Mutating a minibinder against an actinomycete flavin reductase, step by step

The target is a flavin reductase from Actinomycetes (the sequence may be one domain of it), and the binder is a 92-residue minibinder.

Target sequence: MHELDSRQVNEADFRAVMGSVCGPVAVVTAMEGDAARGTTVSAFCSLSLRPPLVMVALDLSSRLLAHIRRSQRCGVNILGSHQVDLARAFATKADEKFAGVAWRSAQGVPRLDGAAGWLACDLDALVPCGDHAIVVGAVTDAHSADAEPLAYVRQSFGVLAPPA

Starting binder sequence: PKKLTLYVEADGKKGVLTLDAENNVAKLEYDGKVYEAKGEINLEQQLLFDNDMKSPDEEVFVAAYRYDDKYHVKMDDEPMEVLSAEVEEDSQ

Predicted structure:
């Protein structure tokens, strides 16, 4: 058993700070054979322009992570403000998240209809860090739509308002 | 290391997860059932094993990994407490 040292952070304090981070709402997807998997994340950002790279953090115990490792591909669906129900559905642990969801296979990964943004990626790197892994995606396809992006902060969904 | 055995517990029931990296075979004995899988086992990495494991009448997803000098196991996203570990080393 490790003793707490003076640099260890109280978990509740860490969670409180992270609640103040304004984040995107994305559904990361993968296929393995006929099995479609997806998970809602807010730990997503661009990483590089040349080459175009993005990154997302996924739990080491994630079934989606296992599928990404095996297929070497993932999709990123940037949800629109009208897609809160999708964000909630893909944040659950349900077995059949894709039932009743409008989606199609695009470049071998699930693409959700109506998303504000779409990225198809090759797996560039997978780096375990603590209880998560950083998944780096090399972007092979990108599409932007006019839908307003969905935002997430303090456990609430919203949209970016114009500055006063 | 060529084999790792994790003694686990969940819901008051004990289990044994065996990760055989030499033969790429995983076995979980838990709650009177035996689940098995073939697949990549990386005993020198943080992510040791993550795959569906099958018994005759059901399938569970098992992930085994280490961080912070401890082993961690989840079955269908539910944590199992790791009580002890046995490591069988390669001959040197």
């Amino acid at each position: 058993m490790h003793e707490l040292d003076s640099r260890q952070v109280n978990e509740a304090d860490f969670r409180a700070v992270m609640g103040s981070v304004c984040g995107p709402v994305a559904v990361v997807t993968a296929m393995e054979g006929d099995a479609a998997r997806g998970t809602t994340v807010s730990a997503f950002c661009s990483l590089s322009l040349r080459p175009p790279l993005v990154m997302v953090a996924l739990d080491l115990s994630s079934r989606l992570l296992a599928h990404i490792r095996r297929s070497q591909r993932c999709g990123v669906n940037i949800l629109g403000s009208h897609q809160v129900d999708l964000a909630r559905a893909f944040a659950t642990k349900a077995d059949e998240k894709f039932a009743g969801v409008a989606w199609r296979s695009a470049q071998g990964v699930p693409r959700l209809d109506g998303a504000a943004g779409w990225l198809a990626c090759d797996l560039d790197a997978l780096v375990p860090c603590g209880d998560h892994a950083i998944v780096v995606g090399a972007v092979t396809d990108a599409h932007s739509a006019d839908a307003e992006p969905l935002a997430y902060v303090r456990q609430s969904f919203g949209v970016l308002a114009p500055p006063a | 290391p060529k084999k790792l055995t994790l003694y686990v517990e969940a819901d008051g029931k004990k289990g044994v997860l065996t990760l055989d990296a030499e033969n790429n075979v995983a076995k979980l004995e838990y709650d009177g059932k035996v689940y098995e899988a073939k697949g990549e086992i990386n005993l020198e990495q943080q992510l040791l094993f993550d795959n569906d494991m099958k018994s005759p009448d059901e399938e569970v997803f098992v992930a085994a990994y280490r961080y912070d000098d401890k082993y961690h196991v989840k079955m269908d996203d539910e944590p199992m407490e790791v009580l002890s570990a046995e490591v069988e080393e390669d001959s040197q």

Structures and outcomes alike are computed here, not measured: each binding change reflects how a structure prediction model scored that variant's interface.

Step 1 was Q46I + K74R, made on the starting design, which was the first reference. Adding Q46I + K74R to the binder should make binding weaker, so the reference stayed as it was. Binder Gln46, in a loop, rested on target Pro128, and Ile46 still did. Binder Lys74, in strand 7, had a salt bridge with target Asp59 and a hydrogen bond to target Ser61. Arg74 kept the salt bridge but lost the hydrogen bond. Two contacts elsewhere also went: binder Asn51 with target Arg70, and binder Tyr67 with target Asp131. With both mutations made together, the blame can't be divided.

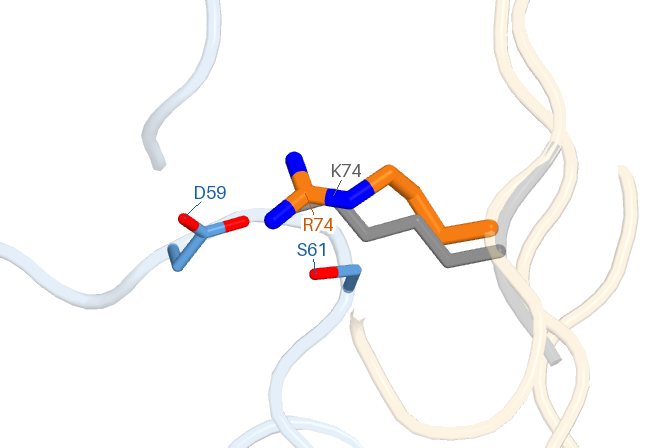
Close-up of K74R, with the old side chain in gray, the new one in orange and target residues Asp59 and Ser61 in blue. Only one of the repeated predictions is pictured each time, with dashes for its possible hydrogen bonds; the discussion ignores those that don't recur across predictions.

Step 2 was Q46D, again on the starting design. As a result of Q46D, predicted affinity toward the target is neither gained nor lost, and the reference didn't change. Asp46 had only a marginal contact with target Pro128, and the neighboring binder Leu47 no longer rested on target Arg69. Since losing most of the Pro128 contact cost nothing noticeable, that contact probably contributes little by itself.

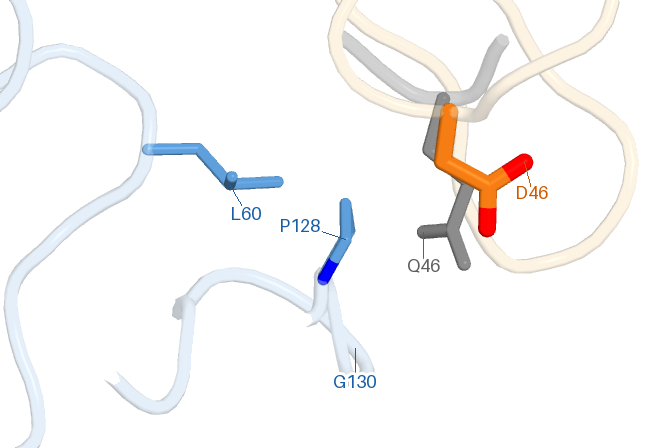
Close-up of Q46D, with target residues Leu60, Pro128 and Gly130.

Step 3 was L47E + F61S. The complex between the target and the L47E + F61S variant is predicted to bind far less tightly than the reference, so neither mutation was kept. In the reference, binder Leu47 (loop) lay against target Arg69, and binder Phe61 (strand 6) covered target Ser62, Arg63 and Ala66. The variant's predicted pose was too uncertain to assign contacts to either new residue. Serine is much smaller than phenylalanine and can't cover the same surface, which may be part of it, but this pair doesn't show which change mattered more.

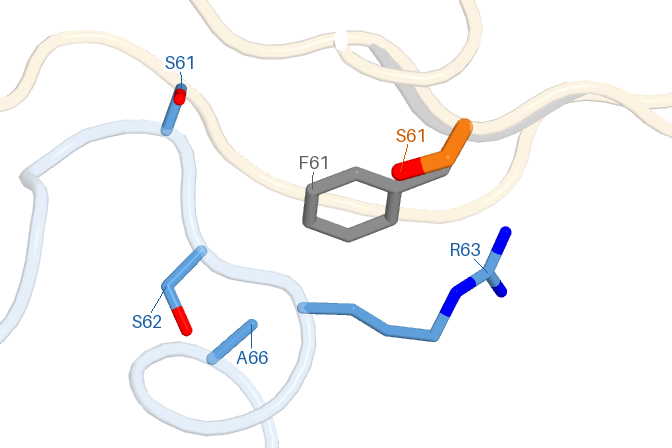
Close-up of F61S, with the variant laid onto the earlier design's pose and target residues Ser61, Ser62, Arg63 and Ala66 shown.

Step 4 was N51Y. For N51Y, the model expects binding to rise, and the mutation was carried forward into a new reference. Position 51 is in binder strand 5, where Asn51 sat against target Arg70. Tyr51 touches the same arginine. The likely gain is in quality of contact: a large aromatic ring can cover an arginine side chain better than a small amide can.

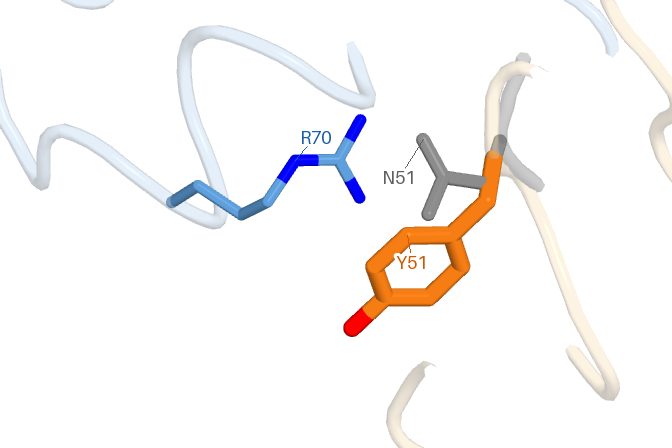
Close-up of N51Y, with target residue Arg70.

Step 5 was L47E, this time alone and on the N51Y reference. Adding L47E to the binder should make binding much weaker, so it was dropped. On paper the contacts look fine: Glu47 touched target Leu60 and Arg69 and even formed a salt bridge with Arg69. But binder Glu40 lost its own salt bridge with that same arginine. My reading is that one charge pair replaced another while a greasy side chain was given up.

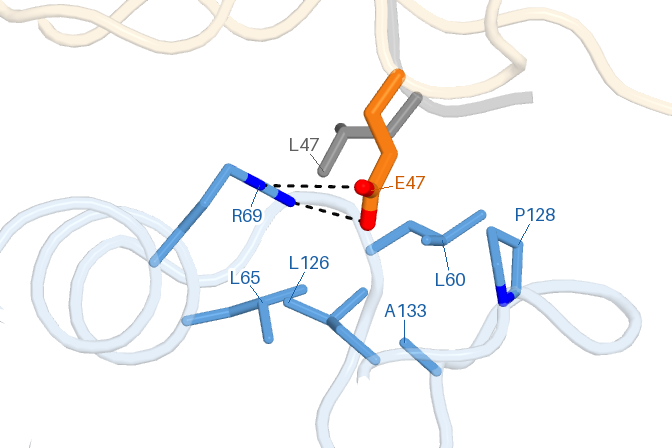
Close-up of L47E, with target residues Leu60, Leu65, Arg69, Leu126, Pro128 and Ala133.

Step 6 was L47E + D52N. As a result of L47E + D52N, predicted affinity toward the target is lost, and by a wide margin, so the reference held. Binder Asp52, in strand 5, had a salt bridge with target Arg63, which a neutral asparagine can't make. The model gave no reliable contacts for either new residue. L47E was already very costly alone, so this step says little about D52N.

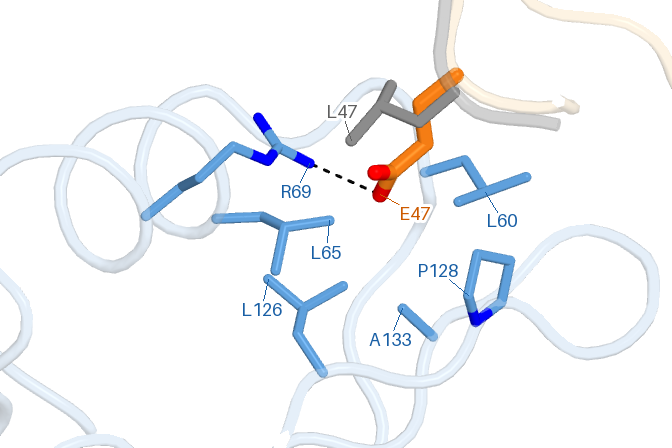
Close-up of L47E in the L47E + D52N variant, with target residues Leu60, Leu65, Arg69, Leu126, Pro128 and Ala133.

Step 7 was Q46I, now separated from K74R. The complex between the target and the Q46I variant is predicted to bind less tightly than the reference, and Gln46 stayed. Ile46 still rested on target Pro128; the listed loss was binder Tyr67's contact with target Asp131. The contacts only partly explain the drop. Since polar Asp46 was tolerated in step 2, this loop position may simply favor a polar side chain over a greasy one.

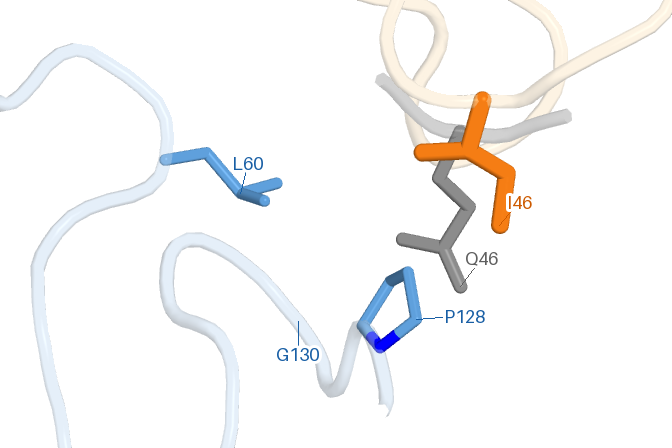
Close-up of Q46I, with target residues Leu60, Pro128 and Gly130.

Step 8 was D52E. For D52E, the model expects binding to hold, so the reference was left alone. Glu52 kept the salt bridge with target Arg63 and added one with target Arg37. The negative charge survived the swap, which probably explains why nothing was lost. The extra salt bridge brought no visible benefit.

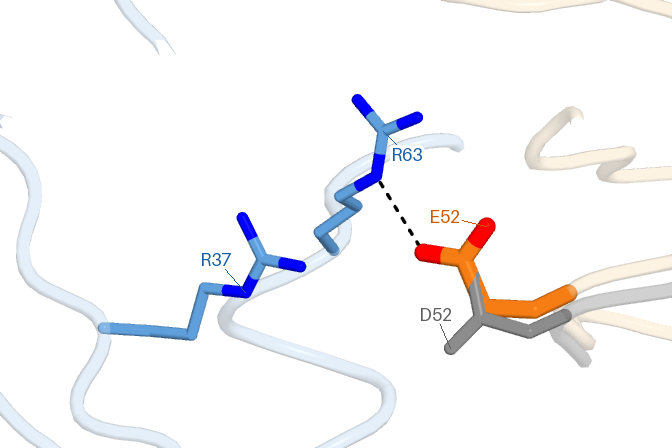
Close-up of D52E, with target residues Arg37 and Arg63.

Step 9 was D50E. Adding D50E to the binder should make binding much weaker, and it was not kept. Binder Asp50, in strand 5, did several jobs: it touched target Ala66, made salt bridges with target Arg69 and Arg70, and made a hydrogen bond to Arg70 through its backbone. With Glu50, the pose was too uncertain to read contacts from. The charge is the same, so the longer side chain is the likely problem.

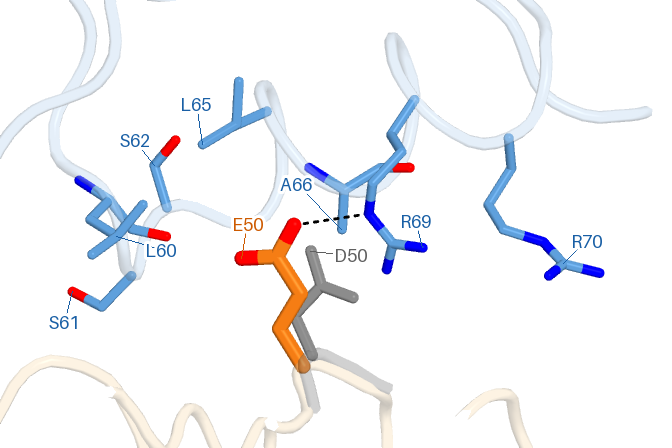
Close-up of D50E, with target residues Leu60, Ser61, Ser62, Leu65, Ala66, Arg69 and Arg70.

Step 10 was D50S. As a result of D50S, predicted affinity toward the target is lost, so Asp50 stayed in the reference. Ser50 kept only a hydrogen bond to target Arg69. Both salt bridges, the Ala66 contact and the backbone hydrogen bond to Arg70 were gone, as was binder Glu40's salt bridge with Arg69. Serine is small enough for the site but has no charge to offer the arginines, which fits a plain loss.

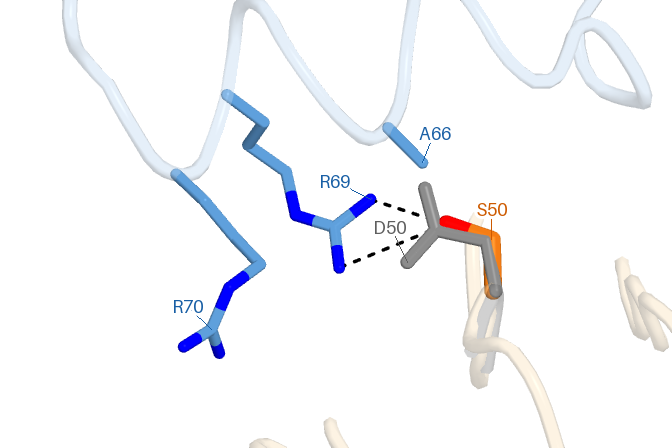
Close-up of D50S, with target residues Ala66, Arg69 and Arg70.

Step 11 was D50V. The complex between the target and the D50V variant is predicted to bind far less tightly than the reference, which again stood. No contacts could be assigned to Val50 with confidence. Valine can neither pair with the arginines nor hydrogen-bond through its side chain, so it probably leaves those charges unanswered.

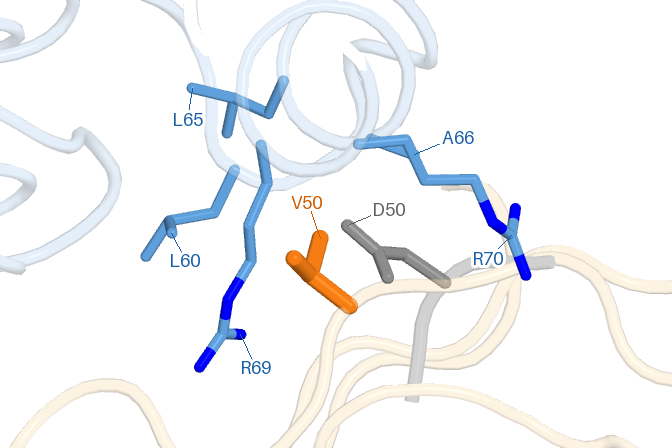
Close-up of D50V, with target residues Leu60, Leu65, Ala66, Arg69 and Arg70.

Step 12 was D77Q. For D77Q, the model expects binding to rise, and the mutation joined N51Y in the new reference. In the N51Y design, binder Asp77 (loop) made only slight contact with target Ser61 and Lys93. Gln77 settled against Lys93, while the neighboring binder Glu78 gained a salt bridge with that lysine and binder Tyr65 gained contact with target Asp131. Binder Lys74 lost its hydrogen bond to Ser61. Glutamine's longer side chain may reach Lys93 better, leaving Glu78 to supply the charge.

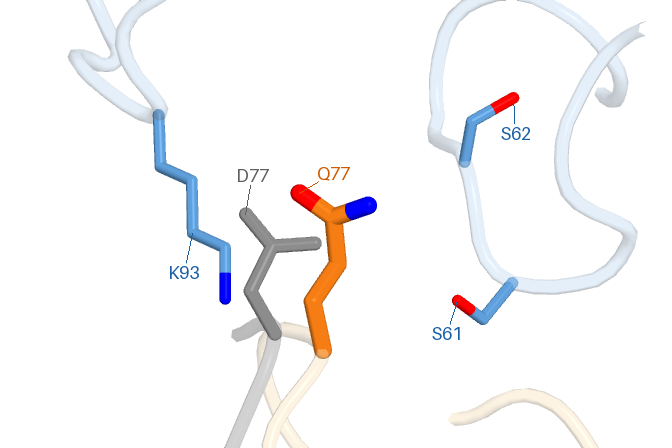
Close-up of D77Q, with target residues Ser61, Ser62 and Lys93.

Step 13 was Y65E + D69Y. Adding Y65E + D69Y to the binder should make binding much weaker, so neither was adopted. Binder Tyr65, in strand 6, had rested on target Leu60 and Asp131; binder Asp69, in a loop, had no steady contact with the target. The variant's pose was too unsure to place either new side chain. Putting a negative glutamate near Asp131 is a plausible cause, but the two mutations weren't separated.

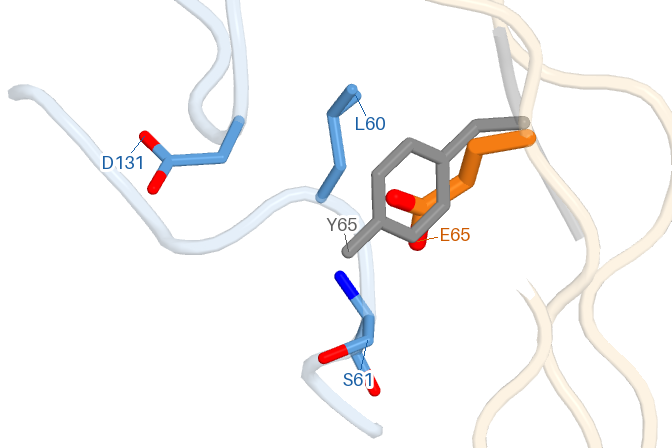
Close-up of Y65E, with target residues Leu60, Ser61 and Asp131.

Step 14 was Y67F. As a result of Y67F, predicted affinity toward the target is neither gained nor lost, and the reference stayed put. Position 67 is in binder strand 6, and Phe67 kept Tyr67's contacts with target Gly130 and Asp131. Binder Tyr65 lost its contact with Asp131. The hydroxyl at position 67 seems not to matter much.

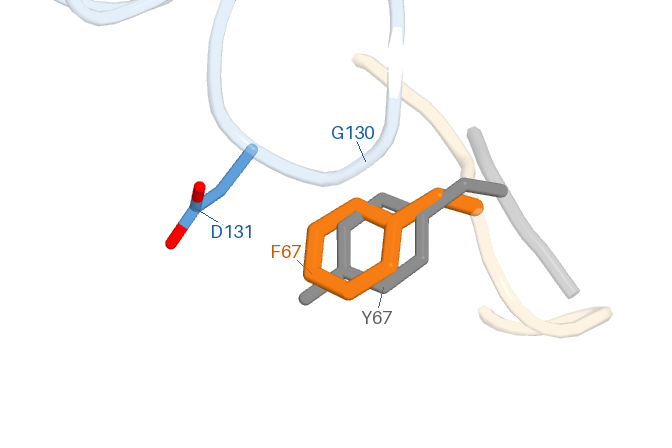
Close-up of Y67F, with target residues Gly130 and Asp131.

Step 15 was Y67L + K74H. The complex between the target and the Y67L + K74H variant is predicted to bind more tightly than the reference, so both mutations were carried forward. Leu67 still covered target Gly130 and Asp131, and His74 still touched target Ser61. Around them, the side chains of binder Gln46 and Gln77 gained hydrogen bonds to the backbones of target Gly130 and Arg63, and Gln77's backbone gained one to Lys93. Tyr65 lost Asp131. Those new hydrogen bonds may account for the gain, but neither mutation can be credited alone.

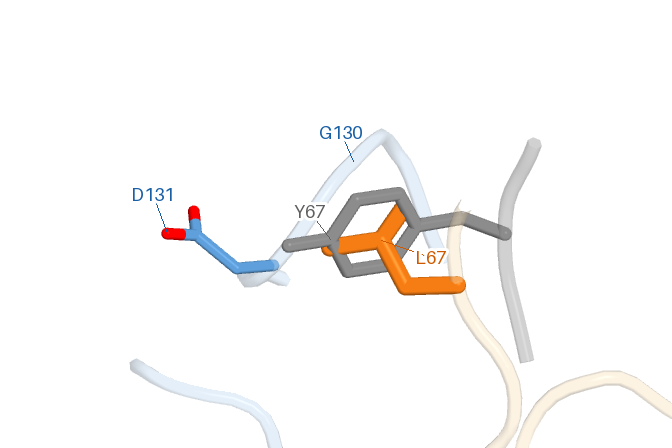
Close-up of Y67L, with target residues Gly130 and Asp131.

Step 16 was L47D. For L47D, the model expects binding to fall, so Leu47 was retained. By this point Leu47 made only light contact with target Leu60 and Arg69, and Asp47 made no steady contact at all. Binder Asp52 gained a hydrogen bond to target His67 and a salt bridge with Arg70. Against that, Glu40 lost its salt bridge with Arg69, and Gln46 lost both Pro128 and its hydrogen bond to Gly130. As with L47E, a charge seems a poor substitute for a greasy side chain here.

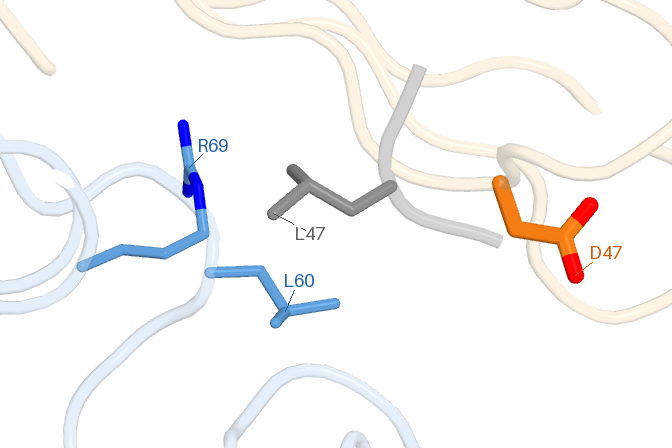
Close-up of L47D, with target residues Leu60 and Arg69.

Step 17 was F61M. Adding F61M to the binder should make binding weaker, and Phe61 stayed. Met61 touched only target Arg63, giving up Ser62 and Ala66. Asp52 gained a salt bridge with Arg70, but Gln77 lost its contact with Lys93. Methionine is greasy too, so the missing aromatic ring is the likelier reason.

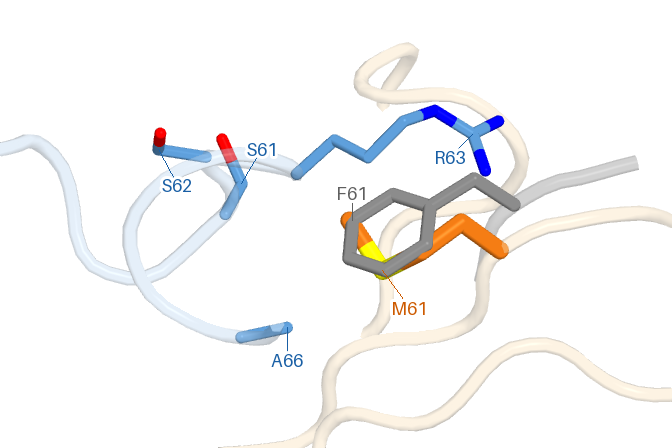
Close-up of F61M, with target residues Ser61, Ser62, Arg63 and Ala66.

The best design overall was therefore the one from step 15, carrying N51Y, D77Q, Y67L and K74H. It is predicted to bind far more tightly than the starting design, with a confidently modelled interface.

Final binder sequence: PKKLTLYVEADGKKGVLTLDAENNVAKLEYDGKVYEAKGEINLEQQLLFDYDMKSPDEEVFVAAYRLDDKYHVHMDQEPMEVLSAEVEEDSQ

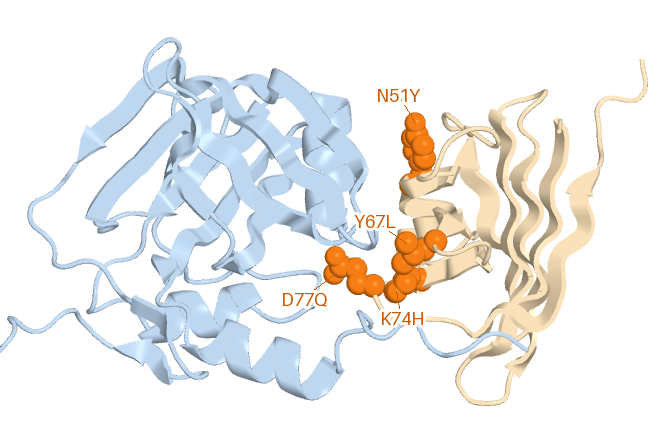
The whole final complex, with the target in pale blue, the binder in pale orange and the side chains that differ from the start as orange spheres.

So what does this target want from a binder? The predictions favor acids facing its arginine-rich helix, but the right acid in the right place. Position 50 should stay aspartate: glutamate, serine and valine all lost ground. Position 52 accepts aspartate or glutamate opposite Arg63; its asparagine was only tried alongside a damaging mutation. Glu40 is worth keeping for its salt bridge with Arg69, though it was never mutated.

Between those charges, keep Phe61 aromatic and Leu47 greasy. Both acids tried at 47 were predicted to hurt, even the one that gained a salt bridge. At 51, tyrosine against Arg70 is favored over asparagine.

Toward Pro128 and Gly130, keep position 46 polar and avoid isoleucine. Position 67 needs a greasy surface but no hydroxyl; leucine looks good there, though it was only tested with histidine at 74. Near Lys93, glutamine at 77 is favored over aspartate, with Glu78 nearby for the charge. Be wary of glutamate at 65, near Asp131, though that warning comes from a double mutation.